Fitting a nanobody to the helical face of a toxin

How can one small protein satisfy a surface that mixes positive charges, negative charges and greasy side chains? Burying a charge costs it its surrounding water, while a nonpolar patch asks for a matching shape. The largely helical site on a RelE/ParE family toxin from an Endozoicomonas type II toxin-antitoxin system poses both problems. All structures and binding effects here are computed and would need testing in the laboratory.

The target: MKVRLSVAARDDYRKIATYLDEHCPAVTDRILDTLKFNLDRLQDHPMAGNKVGRYRKIQVVGTPYVMYYLLTTSELLVVRIFHEKQKR

The starting nanobody: QVQLVESGGGLVQPGRSLRLSCAASGYISSQSEMAWYRQAPGKQRELVASIIIVGSTEYADSVKGRFTISRDNGKNTVYLQMNSLKPEDTAVYYCNVRTRNYWGQGTQVTVSS

Predicted structure:
């Protein structure tokens, strides 16, 4: 299963890193590494997220972030990465 | 603190290739966004290419299909393979990490007959 980020998710990731560097610089590297670890786990278990309409939603364990993603036959597309308290 | 060391620039003829390297010292997550920018004389610095988590990449339209950014996560090094070079690619090329104010000294690329 190939993992990709949408344009919106790429922007979300960039904003998260920028926010952490500005406000909590000591943790930025750990959070980014943890996001990767969770993406690798999701690649192995793509159905782990709860269905929300056409999307699936999963907590990024060890962070305050959630991922929304879509599945096709060959791809996992991360569409958004939100803070768990963020309204959508 | 992260320090960035760029290398691989030079003078080449149009149509030739160069490979730029940027090595980061100190700890930085291999999932950090790393990018190449360039600045030609009298112009503003512009994004050329970037790479982030899961190898997601972004390219300026003017280099798409000719340049390739890649990352060696084991060495915390990012590369820019520049093929089919044109005189318009002449600039100082800079490496950047996470859009912070961490920049290398730059490496000159000159494409001329």
């Amino acid at each position: 299963m190939k993992v990709r980020l949408s344009v919106a998710a790429r922007d979300d990731y960039r904003k998260i890193a920028t926010y952490l560097d500005e406000h909590c610089p000591a943790v930025t590297d750990r959070i980014l590494d943890t996001l990767k670890f969770n993406l690798d786990r999701l690649q192995d278990h793509p159905m782990a997220g709860n269905k929300v309409g056409r999307y699936r939603k999963i907590q990024v364990v060890g962070t305050p972030y959630v991922m929304y993603y879509l599945l096709t036959t060959s791809e996992l597309l991360v569409v958004r990465i939100f803070h768990e308290k963020q309204k959508r | 603190q992260v320090q960035l060391v760029e290398s691989g620039g030079g003078l080449v003829q149009p149509g030739r290739s160069l490979r730029l390297s940027c090595a980061a010292s100190g700890y930085i997550s291999s999932q950090s966004e790393m990018a190449w920018y360039r600045q030609a004389p009298g112009k503003q610095r512009e994004l050329v290419a970037s790479i982030i988590i899961v190898g997601s990449t972004e390219y300026a339209d003017s280099v798409k299909g000719r340049f390739t950014i890649s990352r060696d996560n084991g060495k915390n090094t990012v590369y820019l393979q520049m093929n089919s070079l044109k005189p318009e690619d002449t600039a100082v090329y800079y490496c950047n990490v996470r859009t912070r104010n961490y920049w290398g000294q730059g490496t000159q690329v000159t494409v001329s007959s």

Numbering runs sequentially along each chain, not by an antibody scheme. Replacements are always in the binder, and each mutant is compared with the parent, the best design so far.

In the binder's CDR2 loop, I52 rests against target R10 and Y13, and I53 nestles among target L5, Y13, L35, K36 and L39. Suppose I52V+I53K were present. Would the nanobody become a poorer binder? Yes, a much poorer one, by prediction. No reliable pose emerges. Lysine probably fares badly in a greasy patch beside the target's own lysine, though the shorter valine may contribute.

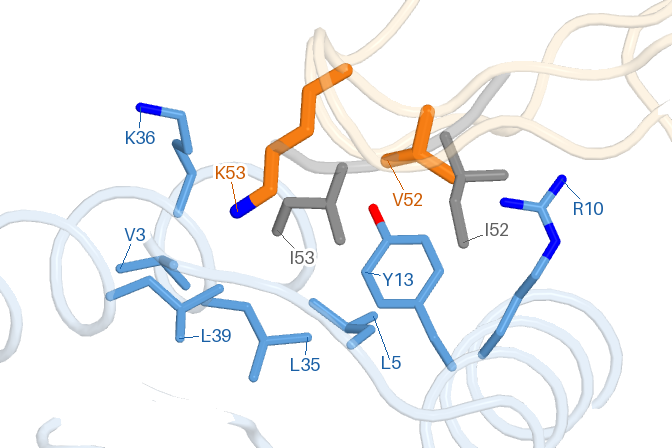
I52V+I53K laid onto the parent's pose near target R10, Y13 and L39, with old side chains gray, new ones orange and target residues blue. In every panel, a dashed line is a polar contact in that particular model; only those that persist from model to model count as bonds in the text.

E33, in CDR1, forms salt bridges with target R10 and R14, the first of which also touches I52. Would E33Q+I52V outcompete the parent? No, it is predicted to lose, and its placement is uncertain. Glutamine keeps roughly glutamate's shape without the charge, which plausibly matters beside arginines, but the valine again clouds the cause.

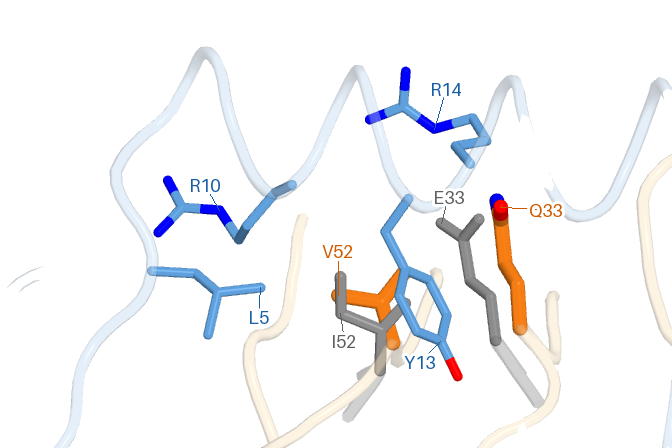
E33Q+I52V with target R10, Y13 and R14.

Binder Q31 lies along target L32 and K36 and has a backbone hydrogen bond with target Y13, while binder V54 leans on K36. Does Q31H+V54G leave binding unchanged? No, predicted binding goes down. Without a dependable pose, we can only guess whether the stiffer histidine or the missing valine side chain is responsible.

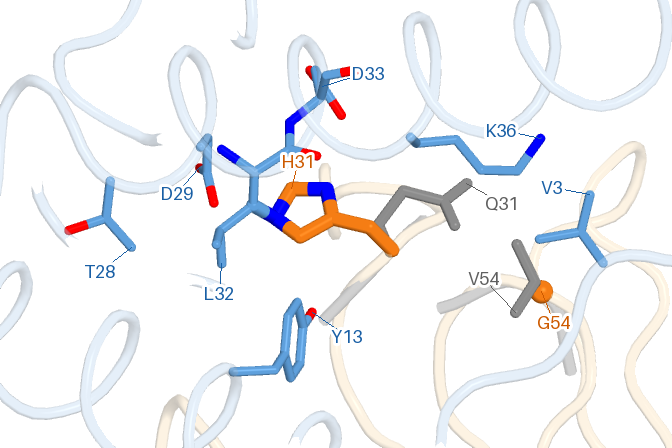
Q31H+V54G with target Y13, L32 and K36.

Binder S29 hydrogen-bonds to target D29 and D33, S30 only grazes D33, and I53 fills the greasy patch. Does S29A+S30L+I53V weaken the interaction? Yes, severely in the model, which finds no settled arrangement. Losing a hydroxyl beside the aspartates and trimming the isoleucine could each be costly.

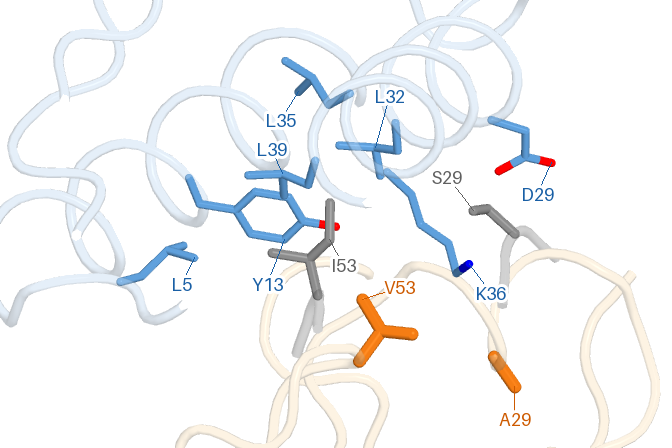
S29A and I53V with target D29, L35 and L39.

Binder Y27 touches target D29 and hydrogen-bonds to D33, Q31 lies along target L32 and K36, and S50 hydrogen-bonds to target R10. Would Y27K+Q31D+S50E be a stronger or a weaker candidate? Far weaker, the prediction suggests. Each new charge seems to have an opposite nearby, yet no convincing pose forms. Perhaps the pairings cannot repay the cost of shedding water.

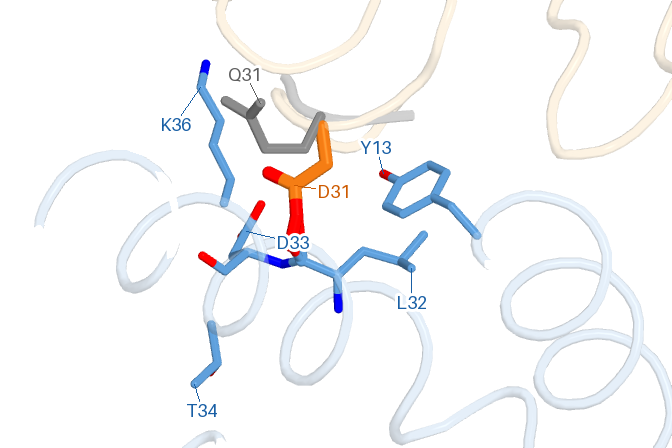
Q31D with target L32, D33 and K36.

Y27 and S50 offer hydroxyls to target D33 and R10, whereas binder I51 makes no lasting contact. Suppose Y27I+S50V+I51V were present. Would this be a poorer binder? Yes, it is computed to be poorer, with no trustworthy pose. Nonpolar side chains cannot replace those hydrogen bonds, which may account for it.

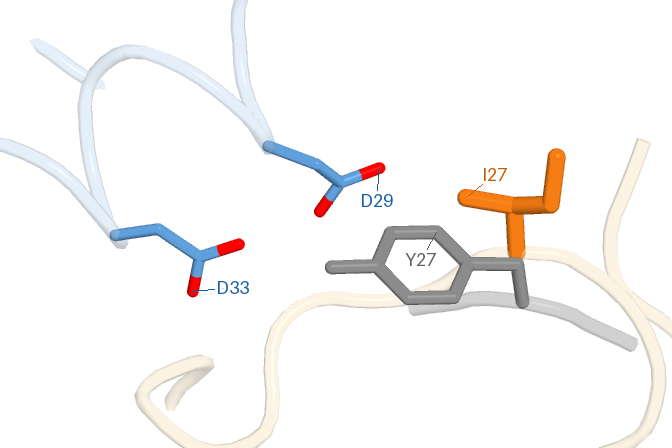
Y27I with target D29 and D33.

Binder S29 meets target D29 and D33, while binder S32 merely brushes target Y13, D29 and L32. Would S29N+S32R outcompete the parent? Yes, it is predicted to, and it becomes the parent. N29 keeps a hydrogen bond to D33, and R32 lies against target T28, forming salt bridges with target D21 and D29. A long, positive side chain reaching this acidic pair is the likely reason, although the asparagine's share is unknown.

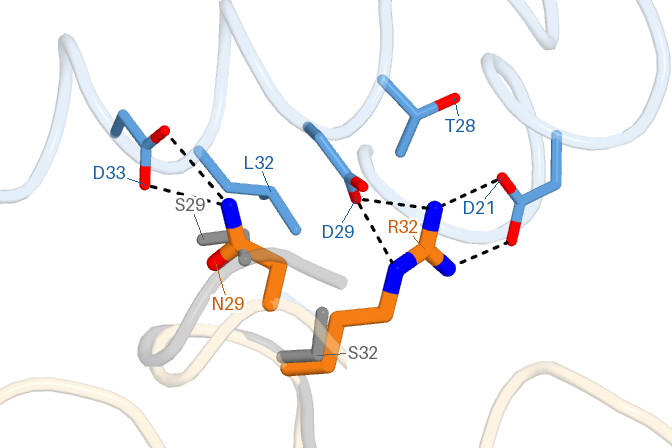
S29N+S32R with target D21, T28, D29 and D33.

Y27 now scarcely reaches target D29, R32 holds the acidic pair, and I53 occupies its patch. Does Y27S+R32W+I53V leave binding unchanged? No, modelled binding drops steeply. S27 makes no stable contact, W32 loses the salt bridges, and V53 no longer reaches target L5 or L35. Lost charge pairing and a less filled patch probably both count.

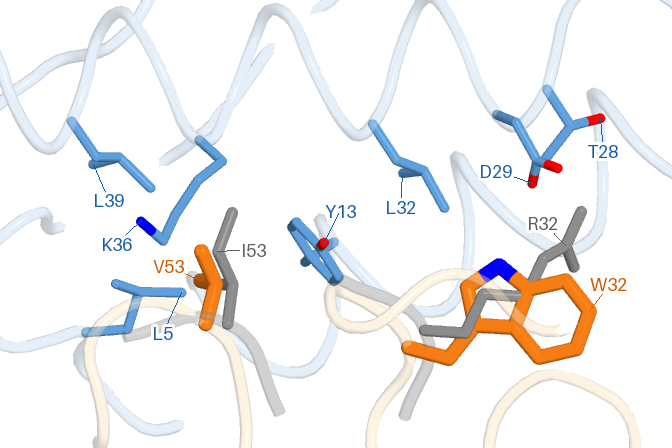
R32W and I53V with target L5, D29 and L39.

I52 rests on target R10 and Y13, V54 touches target K36 and L39, and T99, in CDR3, touches target A17 and hydrogen-bonds to D21. Does I52L+V54G+T99S weaken the interaction? No, it is predicted to tighten greatly, and this mutant becomes the parent. L52 keeps the same partners, while G54 and S99 hardly meet the target. Binder S50 and S56 give up hydrogen bonds to R10, but E33 settles against target Y13 and R14 and gains a backbone hydrogen bond with Y13. The loops may be seating better, though the contacts neither explain so large a gain nor single out one replacement.

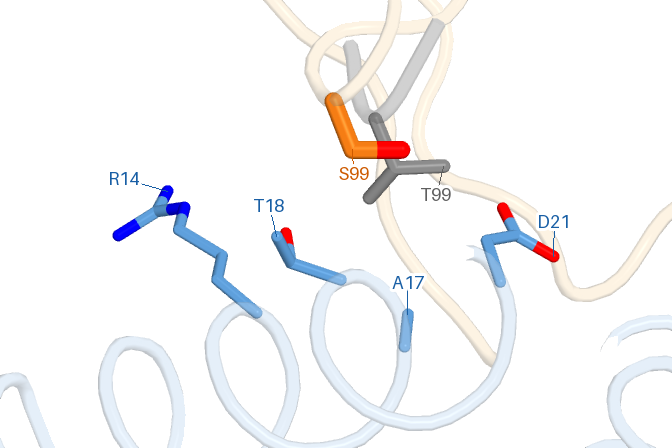
T99S with target A17, T18 and D21.

Q31 still lies along target L32 and K36, and L52 against target R10 and Y13. Would Q31K+L52F be a stronger or a weaker candidate? Much weaker, by computation. K31 gains a salt bridge with target D33 and F52 reaches target L5, but binder N29 loses its hold on D29 and D33. The larger side chains may disturb neighbors that already fit.

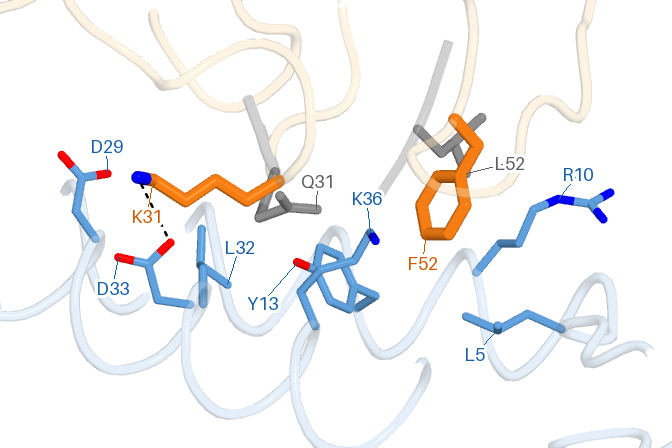
Q31K+L52F with target L5, Y13 and D33.

I53 sits among target Y13, L35, K36 and L39, while binder R100 only skims target D21. Suppose I53N+R100H were present. Would this be a poorer binder? Yes, it is expected to be far poorer. H100 is as peripheral as the arginine was, but N53 withdraws from the patch and E33 loses target Y13. The polar asparagine is the likelier cause.

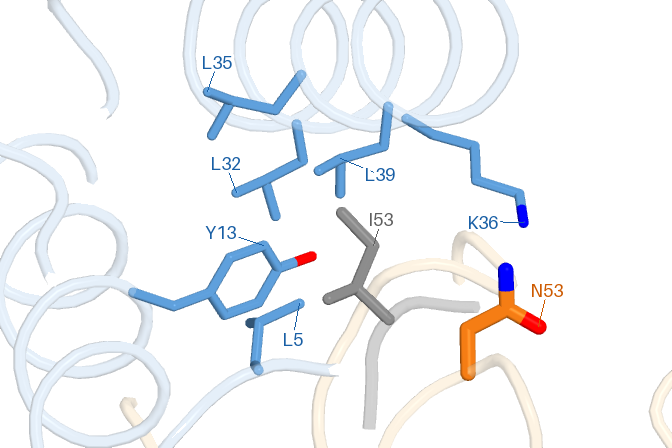
I53N with target Y13, L35 and L39.

E33 lies on target Y13 and pairs with R14. Binder T57 lightly touches target R10, as S99 does T18 and D21. Would E33L+T57H+S99G outcompete the parent? No, it is predicted to lose heavily, and the pose becomes uncertain. As with E33Q, removing the negative charge beside R14 is a reasonable suspect.

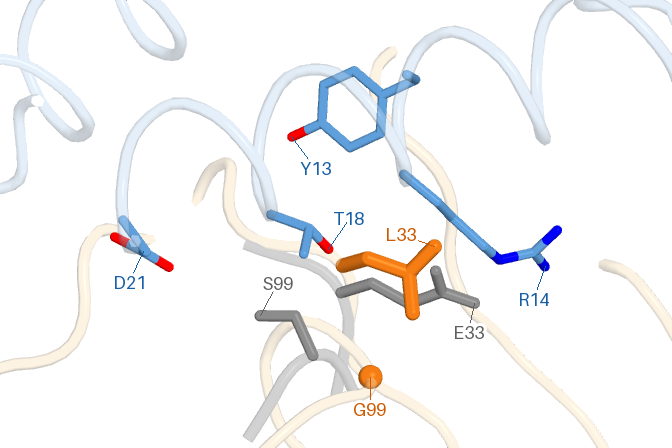
E33L and S99G with target Y13, R14 and D21.

L52 contacts target R10 and Y13, and binder R98 presses against target R14 despite their like charges. Does L52Y+R98D leave binding unchanged? No, computed binding falls sharply. The nanobody shifts, and D98 ends up by target Y13 and L32, close to the negative D29, instead of pairing with R14. Y52 loses Y13, and binder N29 loses its partners. One repulsion appears to be traded for another at the expense of the fit.

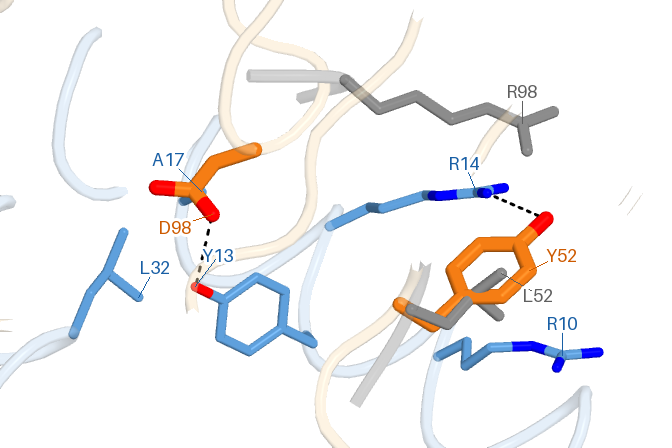
L52Y+R98D with target R10, Y13 and R14, the parent laid onto the new pose.

Binder N29 hydrogen-bonds to target D33, and R32 bridges target D21 and D29. Does N29S+R32Y weaken the interaction? Yes, greatly, according to the model. S29 keeps the asparagine's contacts, and Y32 touches target T28 and hydrogen-bonds to D21. That points to the missing charge, for which a neutral hydrogen bond seems a poor substitute.

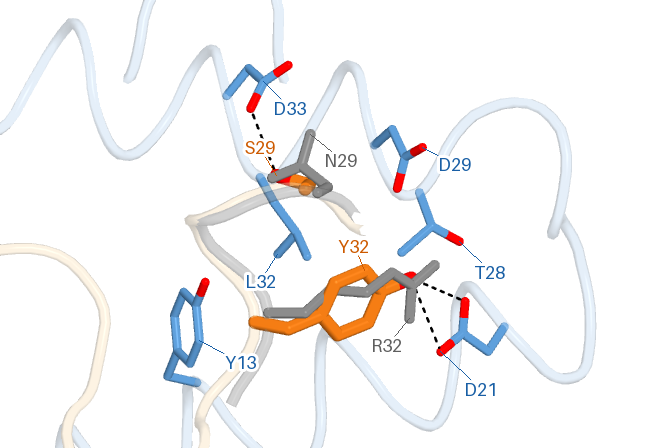
N29S+R32Y with target D21, T28, D29 and D33.

Q31 runs along target L32 and K36, next to R32 and its salt bridges. Would Q31N+R32S be a stronger or a weaker candidate? Weaker, in the prediction. N31 keeps its contacts and adds a hydrogen bond to target D33, while S32 makes only glancing contact. Binder R98 leaves target R14 to pair with D21 and D29, which may explain why this loss is milder than with tryptophan or tyrosine at 32.

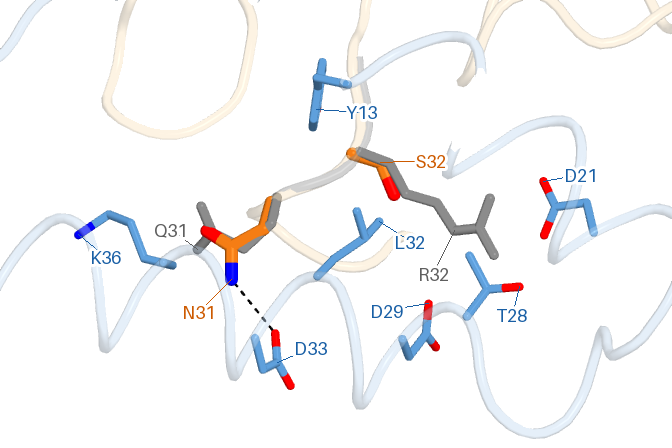
Q31N+R32S with target D21, D29, L32 and D33.

Binder N29 meets target D29 and D33, Q31 meets target L32 and K36, and L52 meets target R10 and Y13. Suppose N29S+Q31H+L52I were present. Would this be a poorer binder? Yes, a far poorer one is predicted. S29 keeps its partners, but H31 leaves L32, and both I52 and E33 lose Y13. Since isoleucine reached Y13 in earlier parents, the combination probably unsettles the fit around that ring.

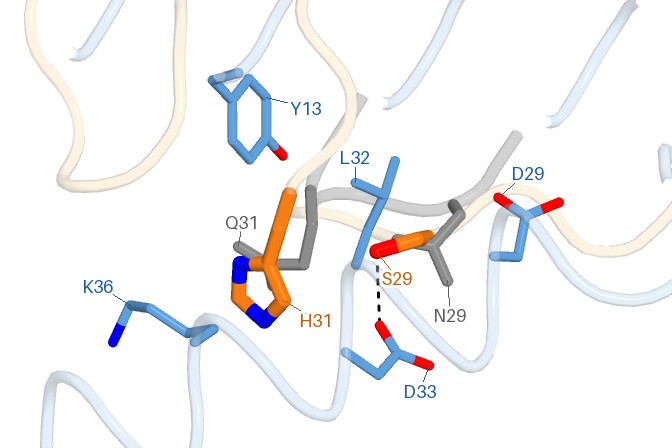
N29S and Q31H with target Y13, D29, L32 and D33.

The best design overall carries S29N+S32R+I52L+V54G+T99S. It has a confidently modelled interface and is predicted to bind far better than the starting nanobody.

Its sequence: QVQLVESGGGLVQPGRSLRLSCAASGYINSQREMAWYRQAPGKQRELVASILIGGSTEYADSVKGRFTISRDNGKNTVYLQMNSLKPEDTAVYYCNVRSRNYWGQGTQVTVSS

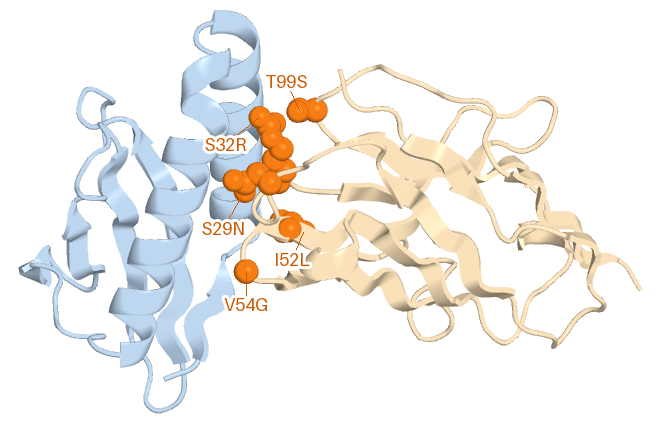
The final complex, with the target pale blue, the binder pale orange and side chains that differ from the start as orange spheres.

What does this target want? The predictions favor charges matched region by region: arginine at binder position 32 for target D21 and D29, and glutamates at 33 and 58 on the side of target R10 and R14. Between them, target Y13 gathers binder Q31, E33, L52 and I53. Position 53 appears to need a full-sized, branched nonpolar side chain for target L35, K36 and L39, position 52 a medium aliphatic one, and position 29 a small polar partner for target D33. Glutamine fares best at 31, while 54 and 99 can be small.

Because replacements always come in groups, these preferences remain inferences. The predictions disfavor polar or shortened side chains at 53, aromatic rings at 32 or 52, neutral residues at 33, and new charges that look attractive alone but dislodge neighboring contacts.